A histidine near the start of a helix is the landmark of this site on futalosine hydrolase from Roseiconus lacunae. Beside it runs a strip of leucines and alanines, bordered by arginines. The binder is a 94-residue minibinder. All structures and outcomes here are computed predictions, and none comes from an experiment.

Target sequence: MKTLLLIPTKPERDAITATFKPRRSDWIIETLGFGVIAASVCATELLDLHQPDRVIVAGIAGLYRSDTDHKIGDAAWFDSVAIDGIGVGEAATYQAAEELGWAWFQPDAPASSSLTIPRPDFNHDHQGTTQLVTVCSASATLHEAAARRLRFPNAVGEDMESFAVAFACQRREIAVHVIRGFSNLTGDRDKSHWRIGPALHSVADRLSRLSNL

Starting binder: GISYIEEAFLILKLAKTANSIRKKKIAVEVLMELLEDIKENGPKNGVYFNPEDIKEAYEIFKKARNSDSLEEIEAAIEEGEEVIERIDERQKAQ

Here is the predicted structure of the unmutated complex.
């Protein structure tokens, strides 16, 4: 099985690959690019180049709420990825493209704010959705995070690339999985609380377990 | 930047306009998170609110979070808003 592992930035890639040492015959690791625009373009080019059997997106995310299932310094596989910010208006009057009846492509590709993606390590039905929201600007305040949590009640965190990659993969019928390490609580202004290293180590550990199957 | 009080009123607006008990409770939880941040970090940022008012608002929103009654949740949101308004008025009087 040929796996293409996409990581948005070099610092994230370096941190993950410090301990994740997969068989190079089965795994291709590429730096993806920061944000939805770069990630979309780069993912499409890398899919053409490598023609993988599956894609994994790995990196950090902001966590909306700490609980028994999701904590700073830990990682999660996601079964849904959403996009916030493609629509009309802002704040309380915001309407997503799907609410407006818009299409991604003419004539027939209705816009949807959410994509279902499989988890690679589960064969059992899962209660609830572990949803990640891709955003064009990270939440700087609890109010900004609250607006997204209300639009996406099942969301556990946010990132800046995963929807773009999942979208590119699904258009090509290529399996895509998303894993993120929770580096910080969204809206937490005190950077001393951020745990980027532990979060990326947890990602690497989860990837190592997957690669040993 | 946005002040703590301005942020509270923005989240209160989300709580009041949310169209389900689940969404109202999410907004209420964020209000509780903001009040904890005020308690922990407000003085470090030069922001001083009466600790008893902060505690009162927190406990009111906690009632909303713990309720399954839309009527009780809405009443608690309005009661909590009144405490936030009192905090704002006291801040402006200084």
């Amino acid at each position: 099985m040929k796996t293409l592992l996409l990581i948005p930035t070099k610092p994230e890639r370096d941190a993950i690959t410090a301990t994740f040492k997969p068989r190079r015959s089965d795994w291709i690791i590429e730096t993806l690019g920061f944000g939805v625009i770069a990630a979309s373009v780069c993912a499409t080019e890398l899919l053409d180049l490598h023609q993988p059997d599956r894609v994994i997106v790995a990196g950090i995310a902001g966590l909306y709420r700490s609980d028994t299932d999701h904590k700073i310094g830990d990682a999660a596989w996601f079964d849904s990825v959403a996009i916030d910010g493609i629509g009309v208006g802002e704040a309380a009057t915001y309407q997503a493209a799907e609410e407006l009846g818009w299409a991604w492509f003419q004539p027939d590709a209705p816009a949807s704010s959410s994509l279902t993606i499989p988890r690679p390590d589960f064969n059992h039905d899962h209660q609830g959705t572990t949803q990640l929201v891709t955003v064009c600007s990270a939440s700087a305040t609890l109010h900004e995070a609250a607006a997204r949590r209300l639009r996406f009640p099942n969301a556990v965190g946010e990132d800046m690339e995963s929807f773009a990659v999942a979208f590119a993969c699904q258009r090509r019928e290529i399996a895509v999985h998303v894993i993120r390490g929770f580096s910080n609580l969204t809206g937490d202004r005190d950077k001393s609380h951020w745990r980027i290293g532990p979060a990326l180590h947890s990602v690497a550990d989860r990837l190592s377990r997957l690669s040993n199957l | 930047g946005i002040s703590y009080i301005e942020e509270a009123f923005l989240i209160l607006k989300l709580a009041k306009t949310a169209n389900s008990i689940r969404k109202k409770k999410i907004a209420v939880e964020v209000l509780m998170e903001l009040l904890e941040d005020i308690k922990e970090n407000g003085p470090k940022n030069g922001v001083y609110f009466n600790p008893e008012d902060i505690k009162e608002a927190y406990e009111i929103f906690k009632k909303a979070r713990n309720s399954d009654s839309l009527e009780e949740i809405e009443a608690a949101i309005e009661e909590g808003e009144e405490v936030i308004e009192r905090i704002d008025e006291r801040q402006k009087a200084q």

On the binder's first helix, Glu7, Leu10 and Ile11 surround that histidine, target His143, while Leu14 rests on target Ala146 and Ala147. The second helix stretches along the target from Pro153 to Leu142. Each trial edits the best design so far and is compared with it.

Trial 1 is E29Q/D37V, on the second helix. Binder Glu29 forms salt bridges with target Arg65 and Arg149, while Asp37 has no steady partner. The variant ranks higher, and both edits carry forward. Gln29 lies against target Arg65, Val37 grazes Leu142, and binder Val30 now also reaches Arg149. Shedding charge beside a nonpolar patch may make water cheaper to displace, though neither edit can be credited alone.

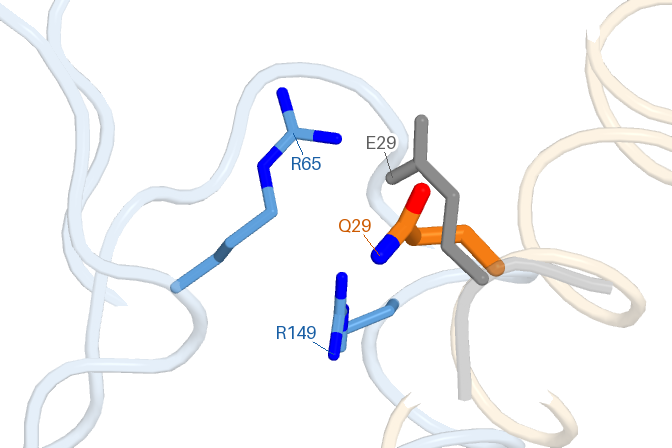
E29Q beside target Arg65 and Arg149, with the old side chain gray, the new one orange and target residues blue. These views use one predicted model apiece and draw its polar contacts as dashes; the text goes by what most predictions agree on, which may be fewer bonds.

Trial 2 makes R22M/L34Y. Binder Arg22 leans on target Pro153 and hydrogen bonds to its backbone and to Asn154, and binder Leu34 touches Leu142. This ranks far lower. Met22 still meets Pro153 but makes no hydrogen bonds, and Tyr34 stays on Leu142 while binder Val30 loses it. Lost polar anchoring, crowding by the ring, or both could be responsible.

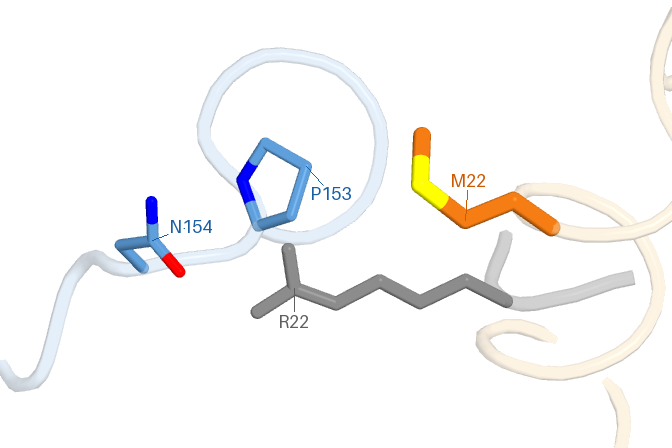
R22M with target Pro153 and Asn154.

In trial 3, I26Y/V30I changes the middle of the second helix. Ile26 covers target Arg149, Leu150 and Pro153, and Val30 sits among Leu142, Ala146 and Arg149. The pair ranks worse. Tyr26 adds a hydrogen bond to Arg149, but Ile30 leaves Leu142, and despite gains on the first helix, binder Arg22 and Lys23 lose Asn154 and Leu150 respectively. Extra bulk probably changes how the helix seats.

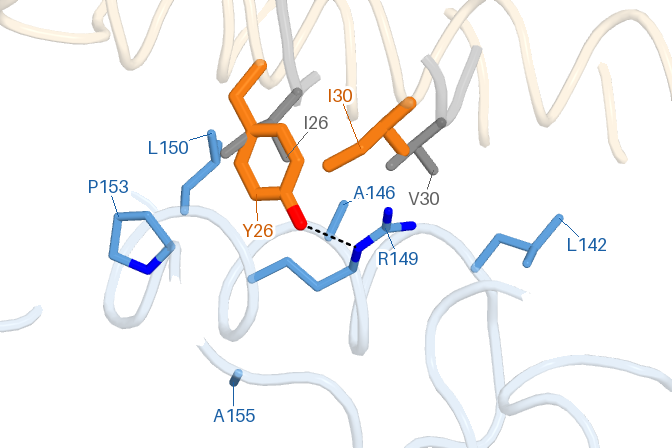
I26Y/V30I among target Leu142, Ala146, Arg149, Leu150 and Pro153.

Trial 4, N19D/S69D, alters two binder loop residues with no lasting target contact. The ranking is essentially unchanged, and the edits are not kept. Neither aspartate finds a partner, so the added charge probably just faces solvent.

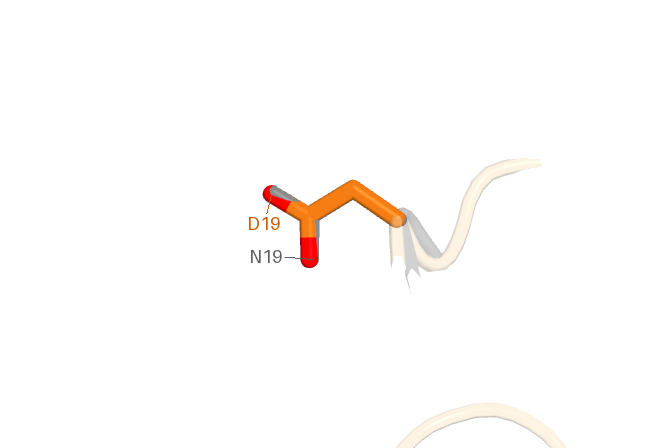
N19D, with no target residue near enough to draw.

Trial 5 is I11V/R22A. Binder Ile11 touches target His143, and Arg22 holds Pro153 and Asn154. The design ranks lower. Val11 still reaches His143, but Ala22 has no steady contact, and binder Gln29 comes off target Arg65. As in trial 2, losing the hydrogen bonds of Arg22 is a plausible cause, although the smaller Val11 may contribute.

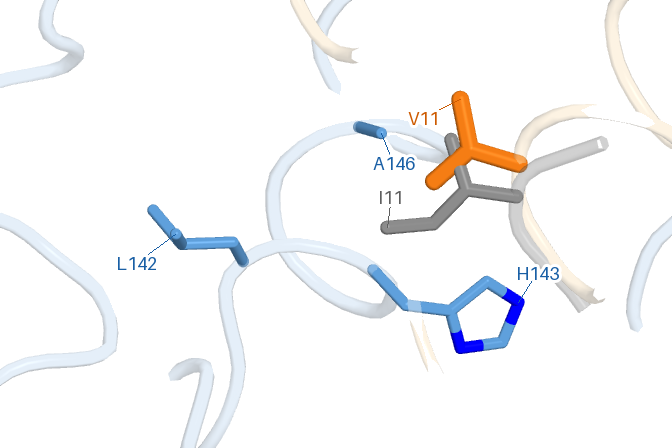
I11V near target Leu142, His143 and Ala146.

Trial 6 brings in A27Y/V30F. Binder Ala27 only brushes target Leu150, while Val30 nestles against Leu142, Ala146 and Arg149. The result ranks far worse. The binder can no longer be placed reliably, so there are no new contacts to read. Two aromatic rings may simply not fit where the helices approach so closely.

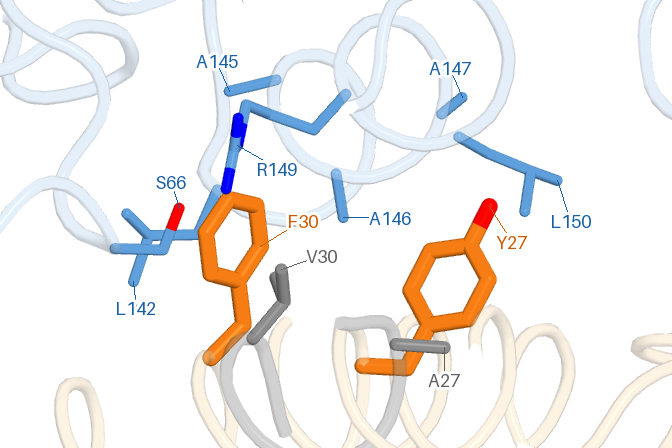
A27Y/V30F with target Leu142, Ala146, Arg149 and Leu150 among the residues drawn.

Trial 7 combines L10Y/A27Y, where binder Leu10 lies on target His143 and Ala27 sits at the edge of Leu150. It ranks much lower. Each tyrosine contacts its predecessor's partner, but the binder shifts. Although Glu7 gains a hydrogen bond to His143, Leu14 loses target Ala146, and Arg22 loses its packing against Pro153 and its bond to Asn154. The rings seem to be accommodated at the expense of the wider fit.

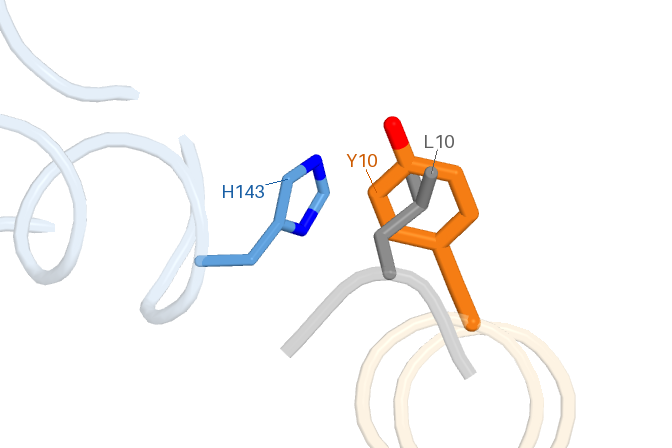
L10Y next to target His143.

Trial 8 is L14F/A27L. Binder Leu14 covers target Ala146 and Ala147, and Ala27 again starts just within reach of Leu150. The variant falls far down the ranking. Phe14 leaves the alanines for His143 and Leu27 presses on Leu150, while binder Arg22, Ile26 and Gln29 lose target Asn154, Pro153 and Arg65 respectively. Enlarging position 27 may prop the second helix away, though that change has always had a companion edit.

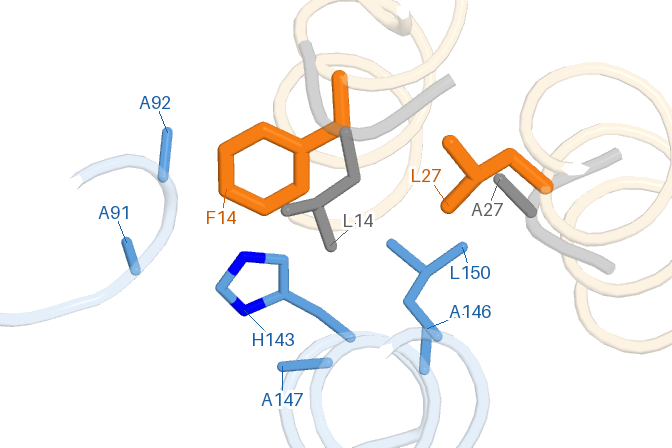
L14F/A27L facing target His143, Ala146, Ala147 and Leu150.

Trial 9 makes E7Q/L10G on the first helix. Glu7 touches target Thr141 and His143 and hydrogen bonds to the backbone of Leu142 and His143, while Leu10 flanks the histidine. This ranks better and becomes the best design so far. Gln7 keeps the packing and the bond to Leu142, Gly10 hardly meets His143, and binder Ile11 gains Ala146. A neutral amide may satisfy the target backbone at a lower burial cost than a carboxylate, but this pair alone cannot separate the edits.

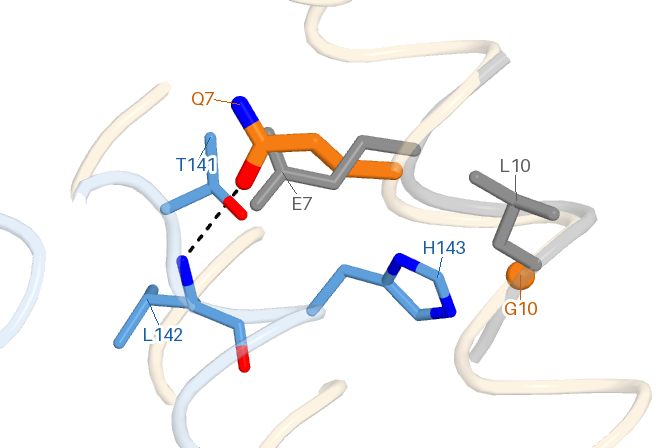
E7Q/L10G around target Thr141, Leu142 and His143.

Trial 10, G10L/N19D, restores leucine where binder Gly10 skims target His143 and changes the free loop residue Asn19. It ranks about level, so Gly10 stays. Leu10 regains the histidine, while binder Gln7 loses it and Ile11 loses Ala146. Asp19 again has no partner. Since reversing L10G costs little, E7Q is the likelier source of the previous gain.

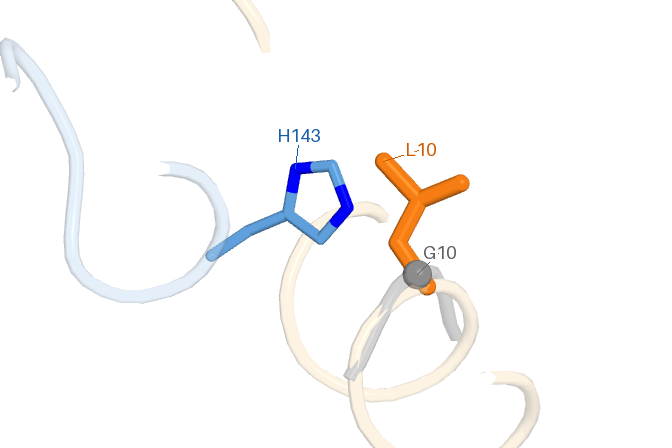
G10L alongside target His143.

Trial 11 is Q7L/A27L. Binder Gln7 touches target Thr141 and His143 and bonds to the Leu142 backbone, and Ala27 by now rests against Leu150. The design ranks far lower, and its position on the target is too uncertain to assign contacts. A leucine side chain cannot make the hydrogen bond at position 7 and may crowd position 27, so either edit could be at fault.

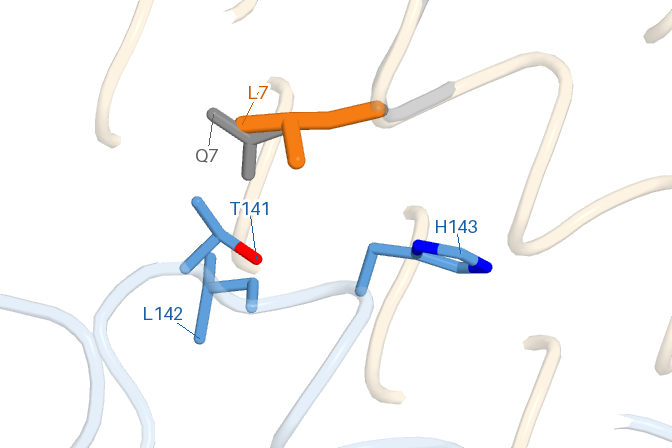
Q7L overlaid on the earlier design's pose, with target Thr141, Leu142 and His143.

In trial 12, G10K/Q29N replaces binder Gly10, at the fringe of target His143, and Gln29, which lies on target Arg65. It ranks worse. Lys10 and binder Ile2 now contact His143, but Ile11 loses Leu142 and Ala146, and Asn29 has no steady partner. Asparagine is probably too short to reach the arginine, and lysine may disturb the seating of Ile11.

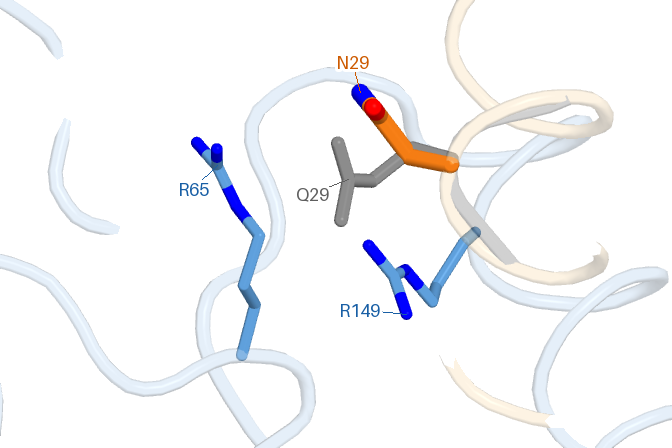
Q29N with target Arg65 and Arg149.

Trial 13 tests I2L/Q29F. Binder Ile2, in a loop, lightly touches target Thr141 and His143, and Gln29 contacts target Arg65. The ranking hardly moves, and neither edit is retained. Leu2 settles on His143, Phe29 spans target Arg65 and Ser66, and binder Glu36 gains a salt bridge to that arginine. This edge appears to have room for a ring, but the contacts do not explain why the additions bring no benefit.

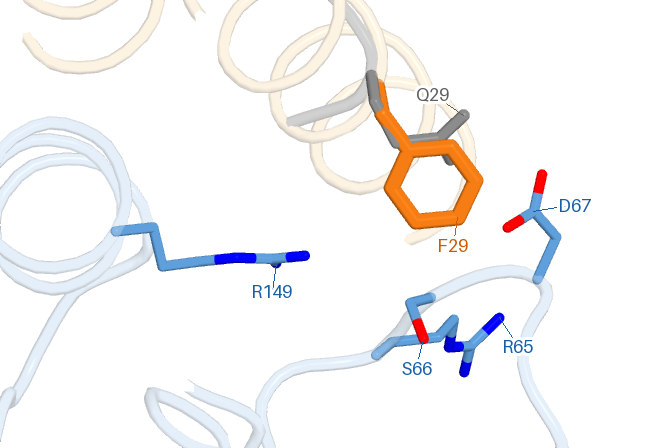
Q29F near target Arg65, Ser66, Asp67 and Arg149.

Trial 14 is E33W/V37F. Binder Glu33 forms salt bridges with target Arg65 and Arg149, and Val37 just reaches Leu142. This one ranks much worse. Trp33 lies across both arginines and Ser66, Phe37 grazes Asp188, and binder Ile11, Gln29 and Val30 all lose some packing. Binder Glu36 picks up target Arg65, but that apparently cannot offset the missing carboxylate, the added bulk, or both.

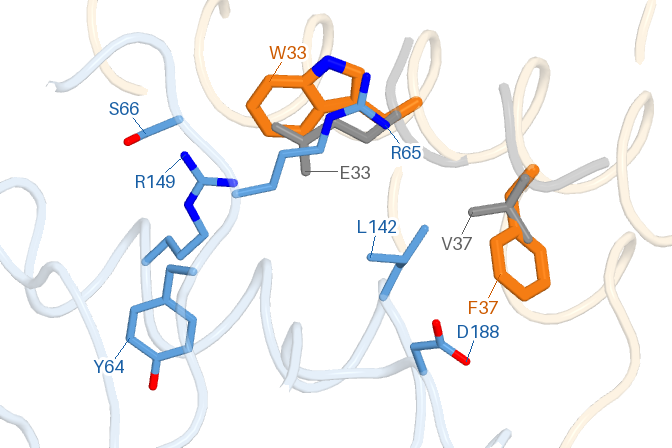
E33W/V37F with target Arg65, Ser66, Leu142, Arg149 and Asp188.

Trial 15 makes L14I/V37A, with binder Leu14 starting on target Ala146 and Ala147 and Val37 at the margin of Leu142. The variant ranks lower. Ile14 contacts Leu150 instead of the alanines, and Ala37 loses touch with the target. Isoleucine branches closer to the backbone than leucine, so shape may matter at position 14, although trimming Val37 could also cost something.

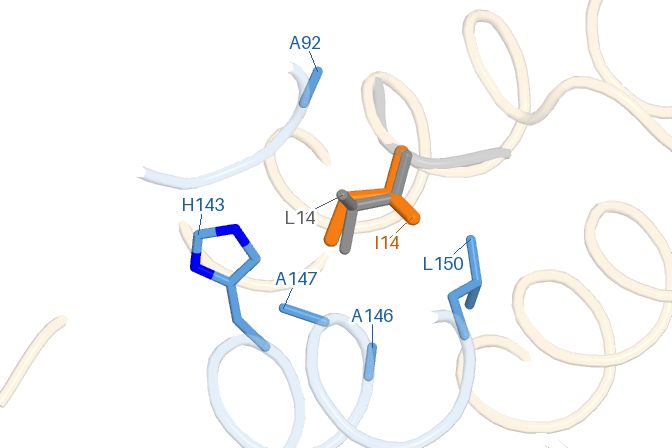
L14I opposite target Ala146, Ala147 and Leu150.

Trial 16, L14A/Q29V, shortens binder Leu14 over the same target alanines and replaces Gln29 beside target Arg65. It ranks worse. Val29 keeps the arginine contact and binder Ile2 gains His143, but Ala14 only brushes Leu150. Leaving the alanine patch uncovered is the more likely cause, since such small target residues need the binder to supply the reach.

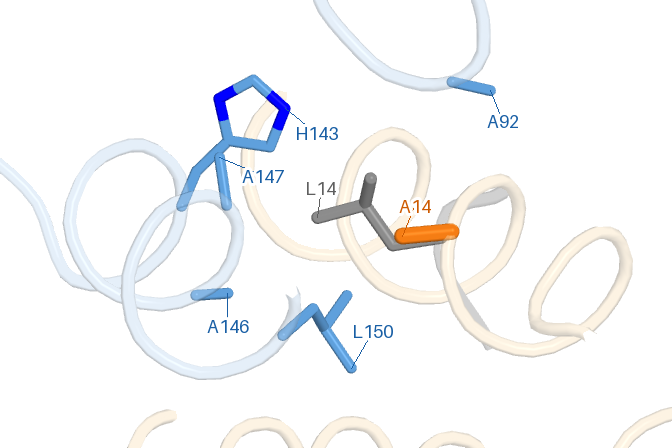
L14A with target His143, Ala146, Ala147 and Leu150.

Trial 17 is I11T/K44R. Binder Ile11 fits against target Leu142, His143 and Ala146, whereas Lys44 has no stable contact. The design ranks far lower. Thr11 trades that packing for a hydrogen bond to His143, and Arg44 stays unengaged. This points to position 11, where a polar bond seems a poor substitute for nonpolar coverage.

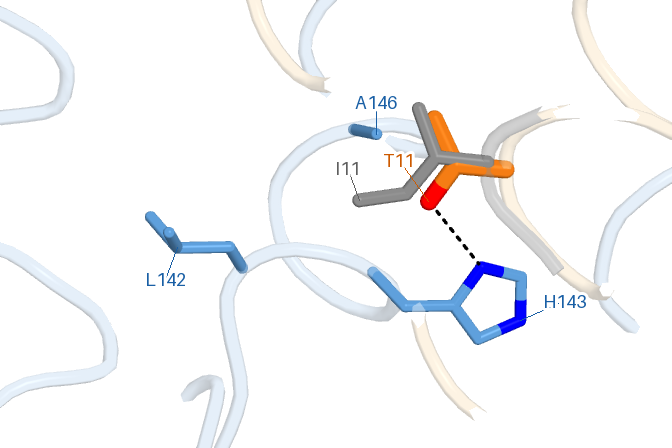
I11T against target Leu142, His143 and Ala146.

The best design overall comes from trial 9. It carries E7Q/L10G/E29Q/D37V, ranks far higher than the start, and has a confidently predicted interface.

Final binder: GISYIEQAFGILKLAKTANSIRKKKIAVQVLMELLEVIKENGPKNGVYFNPEDIKEAYEIFKKARNSDSLEEIEAAIEEGEEVIERIDERQKAQ

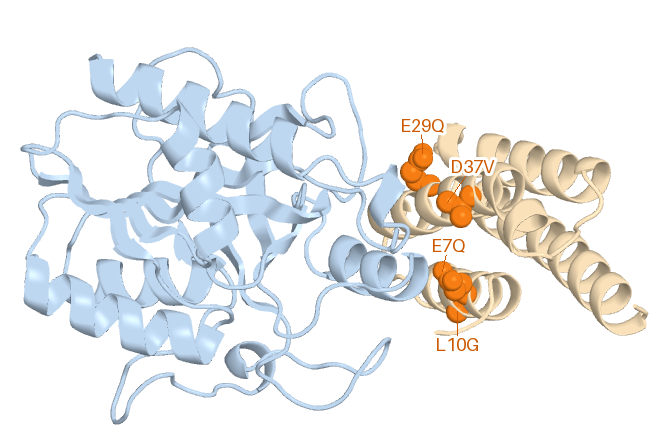
The whole final complex, with the target pale blue, the binder pale orange and side chains that differ from the start as orange spheres.

The predictions favor a close-fitting nonpolar center with polar anchors around it, with the caveat that every trial changes two residues. On the binder's first helix, they favor glutamine at 7 to hydrogen bond to the target backbone at Leu142, isoleucine at 11 to cover Leu142, His143 and Ala146, and leucine at 14 over Ala146 and Ala147. Glycine and leucine serve about equally at 10.

On the second helix, they favor Arg22 for target Pro153 and Asn154, compact nonpolar residues at Ile26, Ala27 and Val30, Leu34 against target Leu142, and Glu33 between target Arg65 and Arg149. Neutral residues at 29 and 37 are preferred to the original pair of acids, with glutamine or phenylalanine workable at 29. The changes to avoid are added bulk at 26, 27 and 30, a polar residue at 11, a different shape at 14, and loss of the polar side chains at 7, 22 and 33. Here, a new contact tends not to help predicted binding when it displaces those already holding the helices in place.